# Side-chain replacements in a minibinder against holo-[acyl-carrier-protein] synthase

The site on this holo-[acyl-carrier-protein] synthase, from unclassified Candidatus Margulisiibacteriota, mixes aromatic and aliphatic side chains with lysines, arginines and glutamates. A binder has to cover the nonpolar surface without stranding the charges beside it. All structures and binding effects described here are computed, and none has been tested experimentally.

Target sequence: MIGIDIVEVSRIKKIIDAYGDKFLKKVFSAGEIKYSTVSPEMQYQRFAVRFAAKEAVVKALGTGFRTITWKDIEIVKNDMDKPLVKLSEKASTFCEQQGIKNIHVSLSHTRNYAVANVLLEKSYQGLSQ

Starting sequence of the 76-residue binder: DDDVEFSPFASAESIESARRLFRAFKRKMRRKRRRQGSESLEVDFDDAQDVFDGSADATPGSYLLYLELVIAYANQ

Predicted structure:
Amino acid sequence: MIGIDIVEVSRIKKIIDAYGDKFLKKVFSAGEIKYSTVSPEMQYQRFAVRFAAKEAVVKALGTGFRTITWKDIEIVKNDMDKPLVKLSEKASTFCEQQGIKNIHVSLSHTRNYAVANVLLEKSYQGLSQ
Amino acid sequence: DDDVEFSPFASAESIESARRLFRAFKRKMRRKRRRQGSESLEVDFDDAQDVFDGSADATPGSYLLYLELVIAYANQ
């Protein structure tokens, strides 16, 4: 399963300007906030692309927000600066039950737009159904 | 309508969901104003978020659209 989402950076910025930490702490982990704010110049693009990634994951899973929420999906970086999806224990358990082995993510942005591409990798057992 | 111009990438379904959420938010603010009298009621993120979290209309695609409507309302 592949999911794609696009988010306008300015719309994220408008909401952050209006609601500040209340919005940020509802949607993003402490790690995501720390990473995004390291560069004031890039912070809104970094927030926007992480938001797009979370939306793409939830849309691909088809769960709605009652099962998995924003903070159940964390975007982290490995030692090679590659973005990875980290799931909460609750979200990880749900994915195992649905036969999902891994969630792959690719992120890109310009000054004005953020794009996330998500691939759900099925296990052999999930594929055989 | 509040002169809010939604993202060109928003689906009609997400926009409709956001408008339903916003109507529910306005009803909540009307009830809160009655309880607190005629004083100007400050719009709070928590009130908007409570409506979103409690609604069957809440979808990922509607969240930012809904919050934009709330921001426009708060600026009036």

Each round makes replacements in the binder and compares the variant with the parent sequence, the best design up to that point.

## Round 1: leucine in place of Phe52, glutamate in place of Gly61

These replacements are predicted to impair binding severely. In the parent sequence, Phe52 on helix 2 rests against target Phe65, and loop residue Gly61 grazes target Glu55. The variant has no reliable modelled placement, so its contacts are unknown. A lost aromatic contact or repulsion from Glu55 could contribute.

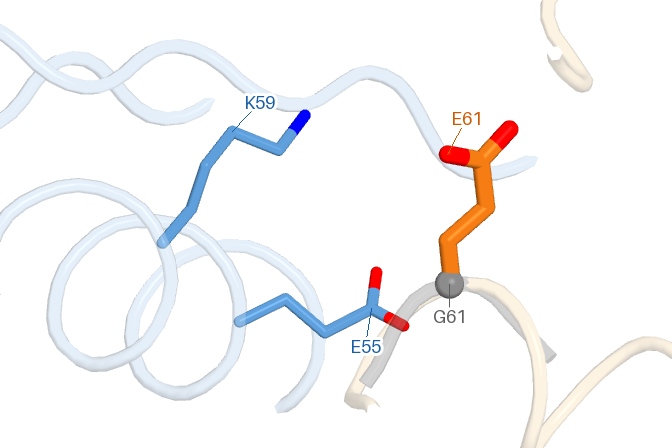
Glutamate in place of Gly61 near target Glu55 and Lys59, with the old side chain gray, the new one orange and target residues blue, as in all close-ups. Dashes in these pictures mark polar contacts in a single prediction; some don't hold up in repeat predictions, and the text doesn't count them.

## Round 2: tyrosine in place of Phe45, leucine in place of Phe52

Predicted affinity is much lower. Phe45, on helix 2, lies against target Tyr19, Lys22, Phe23 and Lys26; tyrosine keeps all but Lys26. Leu52 makes no lasting contact, suggesting that it is too small to reach target Phe65. Either replacement could account for the decline.

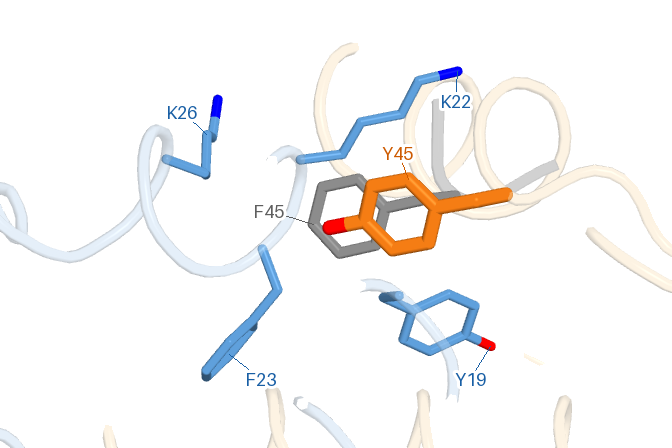
Tyrosine in place of Phe45, with target Tyr19, Lys22, Phe23 and Lys26.

## Round 3: aspartate in place of Ser7, isoleucine in place of Leu64

Predicted affinity is essentially unchanged, and the parent sequence stays. Asp7 keeps the serine's contact with target Arg11 and adds a salt bridge, but sits near the like charge of target Glu8. Binder Glu5 also loses its backbone hydrogen bond to Arg11, so gains and losses may cancel. On helix 3, Ile64 retains the leucine's contacts with target Ile12, Ile15 and Phe51 and reaches Arg11.

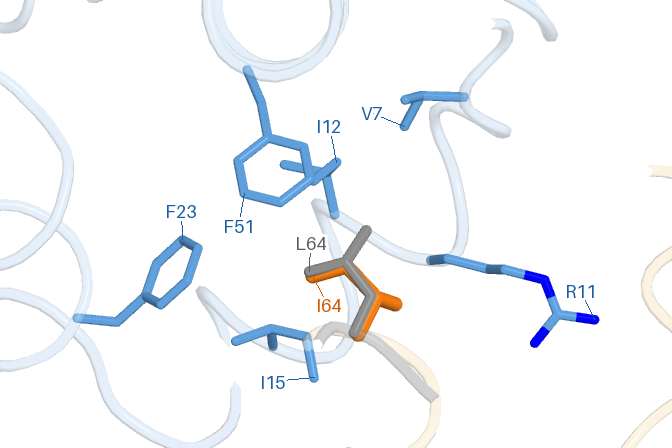
Isoleucine in place of Leu64, with target Val7, Arg11, Ile12, Ile15, Phe23 and Phe51.

## Round 4: valine in place of Phe45, isoleucine in place of Phe52

This pair is predicted to destabilize the complex greatly. Val45 touches target Tyr19 and Lys22 but gives up Phe23 and Lys26, and Ile52 loses hold of target Phe65. The shorter aliphatic groups probably cannot span the surface that the rings cover.

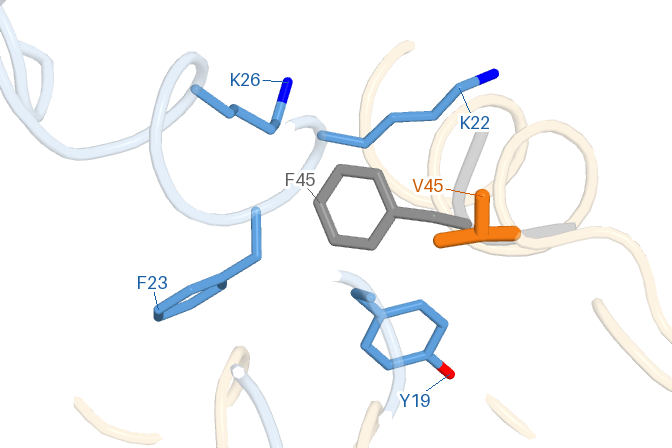
Valine in place of Phe45, with target Tyr19, Lys22, Phe23 and Lys26.

## Round 5: leucine in place of Gln49, tyrosine in place of Glu68

Predicted affinity decreases sharply. Leu49 lies along target Lys26, as the glutamine does. On helix 3, Glu68 forms a salt bridge with target Arg11, whereas Tyr68 contacts and hydrogen-bonds to target Lys14 instead. Binder Phe6 and Ser7 also let go of Arg11, making disruption around this arginine the likelier cause.

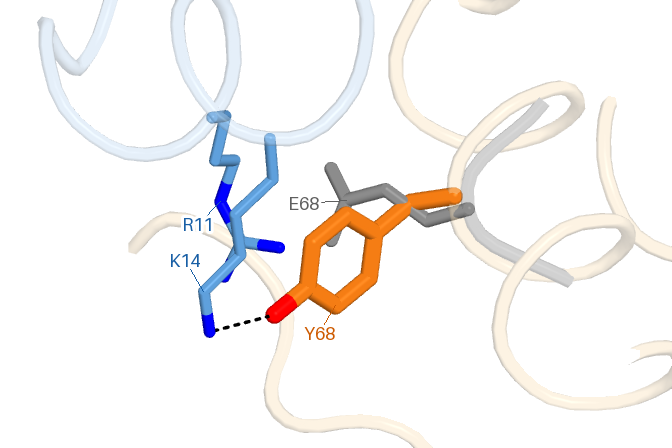
Tyrosine in place of Glu68, with target Arg11 and Lys14.

## Round 6: leucine in place of Asp53, lysine in place of Glu68

The variant has far lower predicted affinity. Position 53, on helix 2, trades a salt bridge with target Lys26 for nonpolar contact with target Trp70. Lys68 finds no steady partner, and binder Glu5, Phe6 and Ser7 detach from target Arg11. Exchanging acids for a neutral and a positive group plausibly suits these basic neighbors poorly.

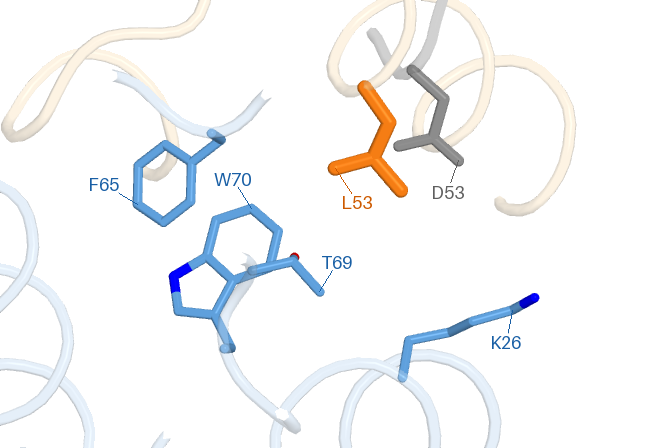
Leucine in place of Asp53, with target Lys26, Phe65, Thr69 and Trp70.

## Round 7: methionine in place of Gln49, leucine in place of Thr59

These replacements leave predicted affinity about level and are not kept. Met49 preserves the contact with target Lys26. In the loop, Thr59 brushes target Phe65, and leucine brushes both Gly64 and Phe65. Binder Ala58 and Gly61 gain backbone hydrogen bonds, perhaps offset by losses elsewhere, such as binder Leu64 leaving target Ile15.

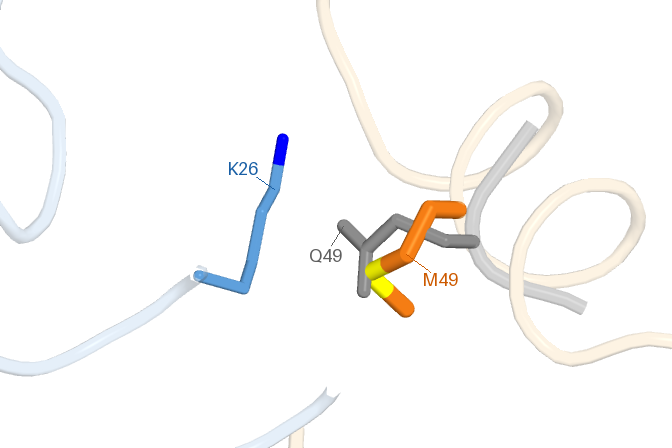
Methionine in place of Gln49, with target Lys26.

## Round 8: asparagine in place of Asp53, leucine in place of Glu68

Together these are predicted to impair binding heavily. Both remove a charge that forms a salt bridge in the parent sequence, Asp53 with target Lys26 and Glu68 with target Arg11. The modelled arrangement is too uncertain to show what the neutral residues touch.

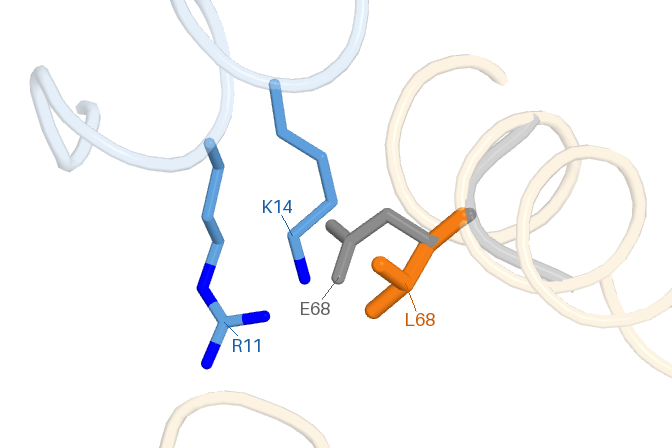
Leucine in place of Glu68, laid onto the parent's pose, with target Arg11 and Lys14.

## Round 9: tyrosine in place of Asp53, arginine in place of Glu68

Predicted affinity decreases steeply. Tyr53 meets target Phe65 and hydrogen-bonds to target Trp70, but the salt bridge to Lys26 is gone. Arg68 loses the pairing with target Arg11 and brings positive charge close to target Lys14. The new aromatic contact apparently cannot repay these costs.

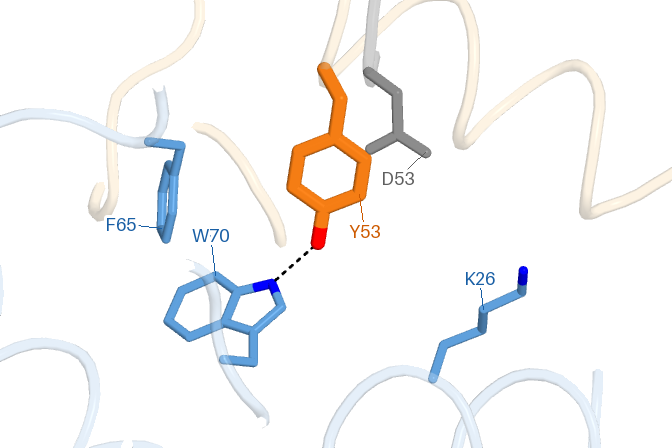
Tyrosine in place of Asp53, with target Lys26, Phe65 and Trp70.

## Round 10: tryptophan in place of Phe52, glutamate in place of Ala56

The pair is predicted to improve binding, and the variant becomes the parent sequence. Trp52 keeps the contact with target Phe65 and extends to Trp70. Loop residue Glu56 lightly touches target Arg66, where alanine has no steady partner. Backbone hydrogen bonds form from binder Ala58 to target Phe65 and from binder Gly61 to target Glu55, though these also appear in round 7 without net benefit. The larger ring and the added acid may both help.

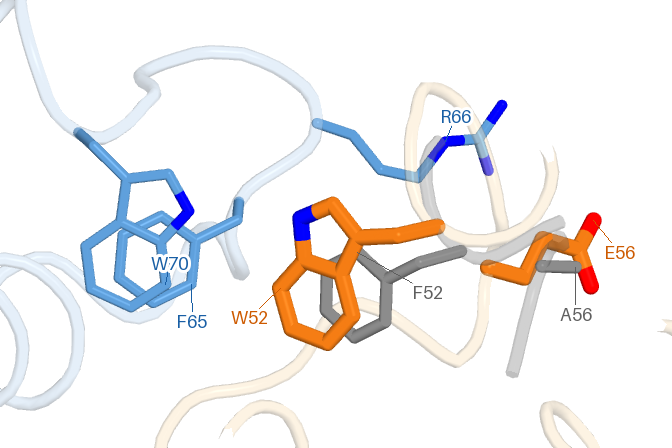
Tryptophan in place of Phe52 and glutamate in place of Ala56, with target Phe65, Arg66 and Trp70.

## Round 11: leucine in place of Tyr63, alanine in place of Glu68

A large destabilization of the complex is predicted. In the parent sequence, Tyr63 on helix 3 nestles among target Phe23, Phe51 and Trp70, while Glu68 pairs with target Arg11. The variant cannot be positioned with confidence, and the loss of either the ring or the charge may be responsible.

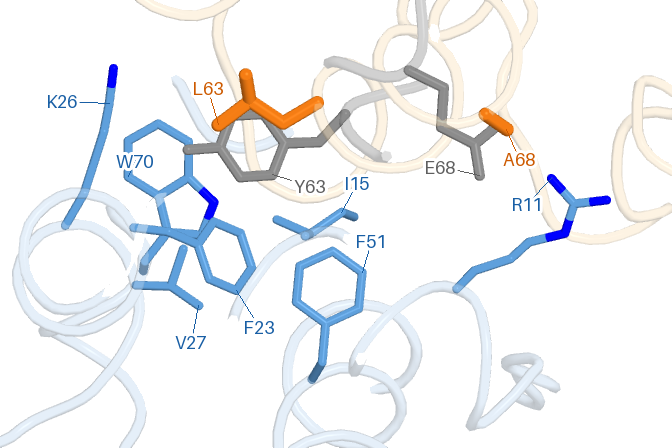
Leucine in place of Tyr63 and alanine in place of Glu68, with target Arg11, Ile15, Phe23, Lys26, Val27, Phe51 and Trp70.

## Round 12: glutamate in place of Phe6, alanine in place of Leu67

Predicted affinity is far lower. Position 6 loses its backbone hydrogen bond to target Arg11. Leu67, on helix 3, spans target Ile15 and Phe23, but alanine reaches only Ile15. Binder Leu64 also leaves target Ile12 and binder Phe45 leaves target Lys26, suggesting a looser interface overall.

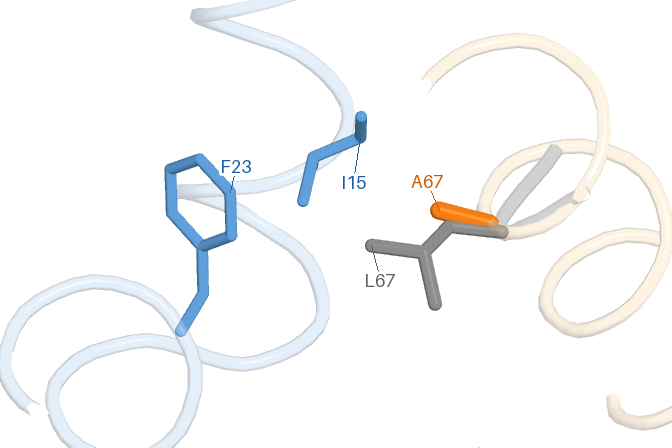
Alanine in place of Leu67, with target Ile15 and Phe23.

## Round 13: aspartate in place of Ser40, isoleucine in place of Thr59

Predicted affinity increases, and both loop replacements pass into the parent sequence. Neither serine nor aspartate at position 40 holds a target contact. Ile59 only skims target Gly64 and Phe65, much as threonine skims Phe65. The contacts do not explain the gain.

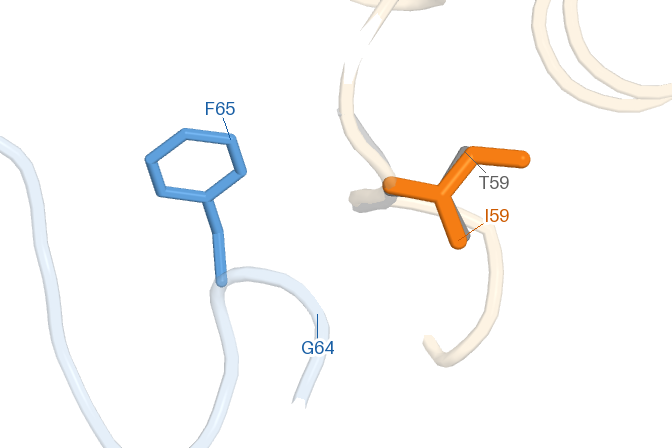
Isoleucine in place of Thr59, with target Gly64 and Phe65.

## Round 14: leucine in place of Tyr63, alanine in place of Glu68

On the updated parent sequence, this pair is again predicted to impair binding severely. Glu68 now forms salt bridges with both target Arg11 and Lys14, which alanine cannot do, and leucine removes the ring that meets target Phe23, Phe51 and Trp70. No dependable bound geometry emerges.

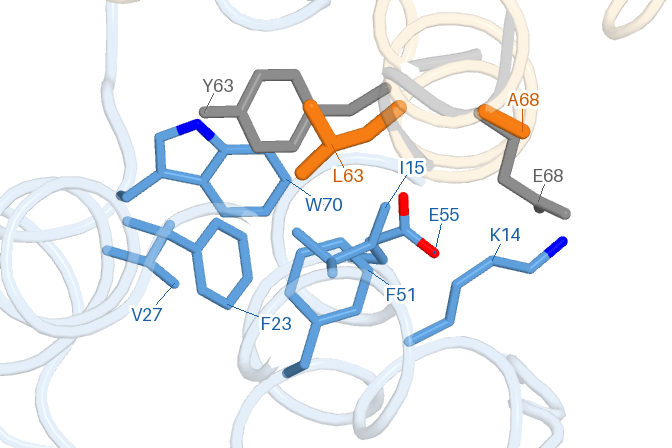
Leucine in place of Tyr63 and alanine in place of Glu68, laid onto the parent's pose, with target Lys14, Ile15, Phe23, Val27, Phe51, Glu55 and Trp70.

## Round 15: proline in place of Val4, alanine in place of Glu68

Predicted affinity decreases greatly. Loop position 4 has no lasting target contact before or after. Ala68 forfeits the salt bridges to target Arg11 and Lys14, the binder shifts, and its Glu5 and Phe6 lose their backbone hydrogen bonds to Arg11. The missing carboxylate is the likelier cause, although proline could also reshape the loop.

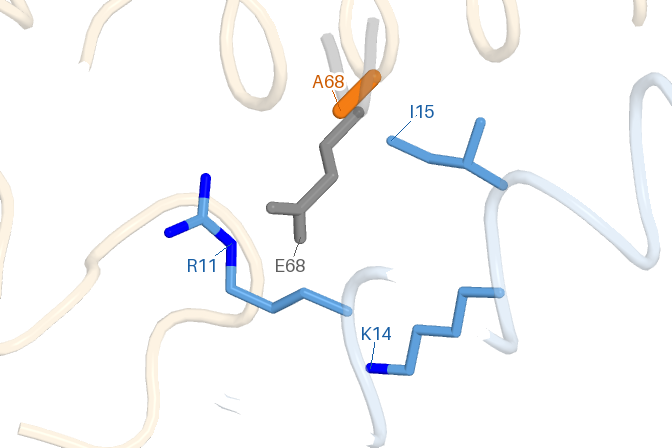
Alanine in place of Glu68, with target Arg11, Lys14 and Ile15.

## Round 16: tyrosine in place of Ser7, tyrosine in place of Pro60

These loop replacements are predicted to destabilize the complex strongly. In the parent sequence, Ser7 hydrogen-bonds to target Glu8 and touches Arg11, while Pro60 fits against target Val58, Lys59 and Phe65. The variant's placement is unresolved, though bulky rings may crowd these positions.

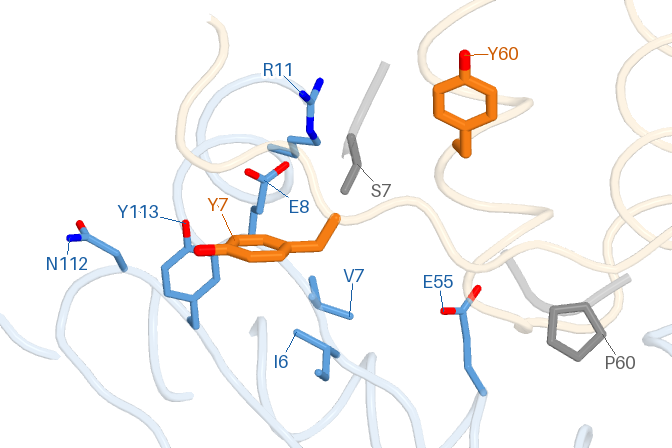
Tyrosine in place of both Pro60 and Ser7, laid onto the parent's pose, with target Ile6, Val7, Glu8, Arg11, Glu55, Asn112 and Tyr113.

## What the predictions favor at this site

The best design comes from round 13 and carries Asp40, Trp52, Glu56 and Ile59. Its predicted affinity is higher than that of the starting sequence, and its interface is modelled with confidence.

Final sequence: DDDVEFSPFASAESIESARRLFRAFKRKMRRKRRRQGSEDLEVDFDDAQDVWDGSEDAIPGSYLLYLELVIAYANQ

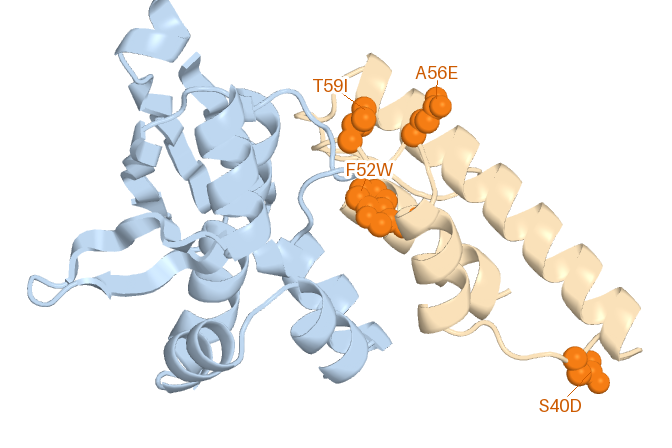
The final complex, with the target pale blue, the binder pale orange and side chains that differ from the start as orange spheres.

Because replacements come in pairs, the needs of individual positions are inferred. The predictions favor aromatic rings at binder positions 45, 52 and 63, facing target Tyr19, Phe23, Phe51, Phe65 and Trp70, with tryptophan at 52. Beside them, they favor substantial aliphatic groups at 64 and 67. Binder positions 49 and 59 accept some variation.

Acids are favored opposite the basic residues, most consistently binder Glu68 against target Arg11 and Lys14, and also binder Asp53 against target Lys26. The binder backbone at 5 and 6 helps hold Arg11.

The predictions argue against neutralizing or reversing those acids, shrinking the rings or Leu67, and adding bulk at loop positions 7 and 60 together.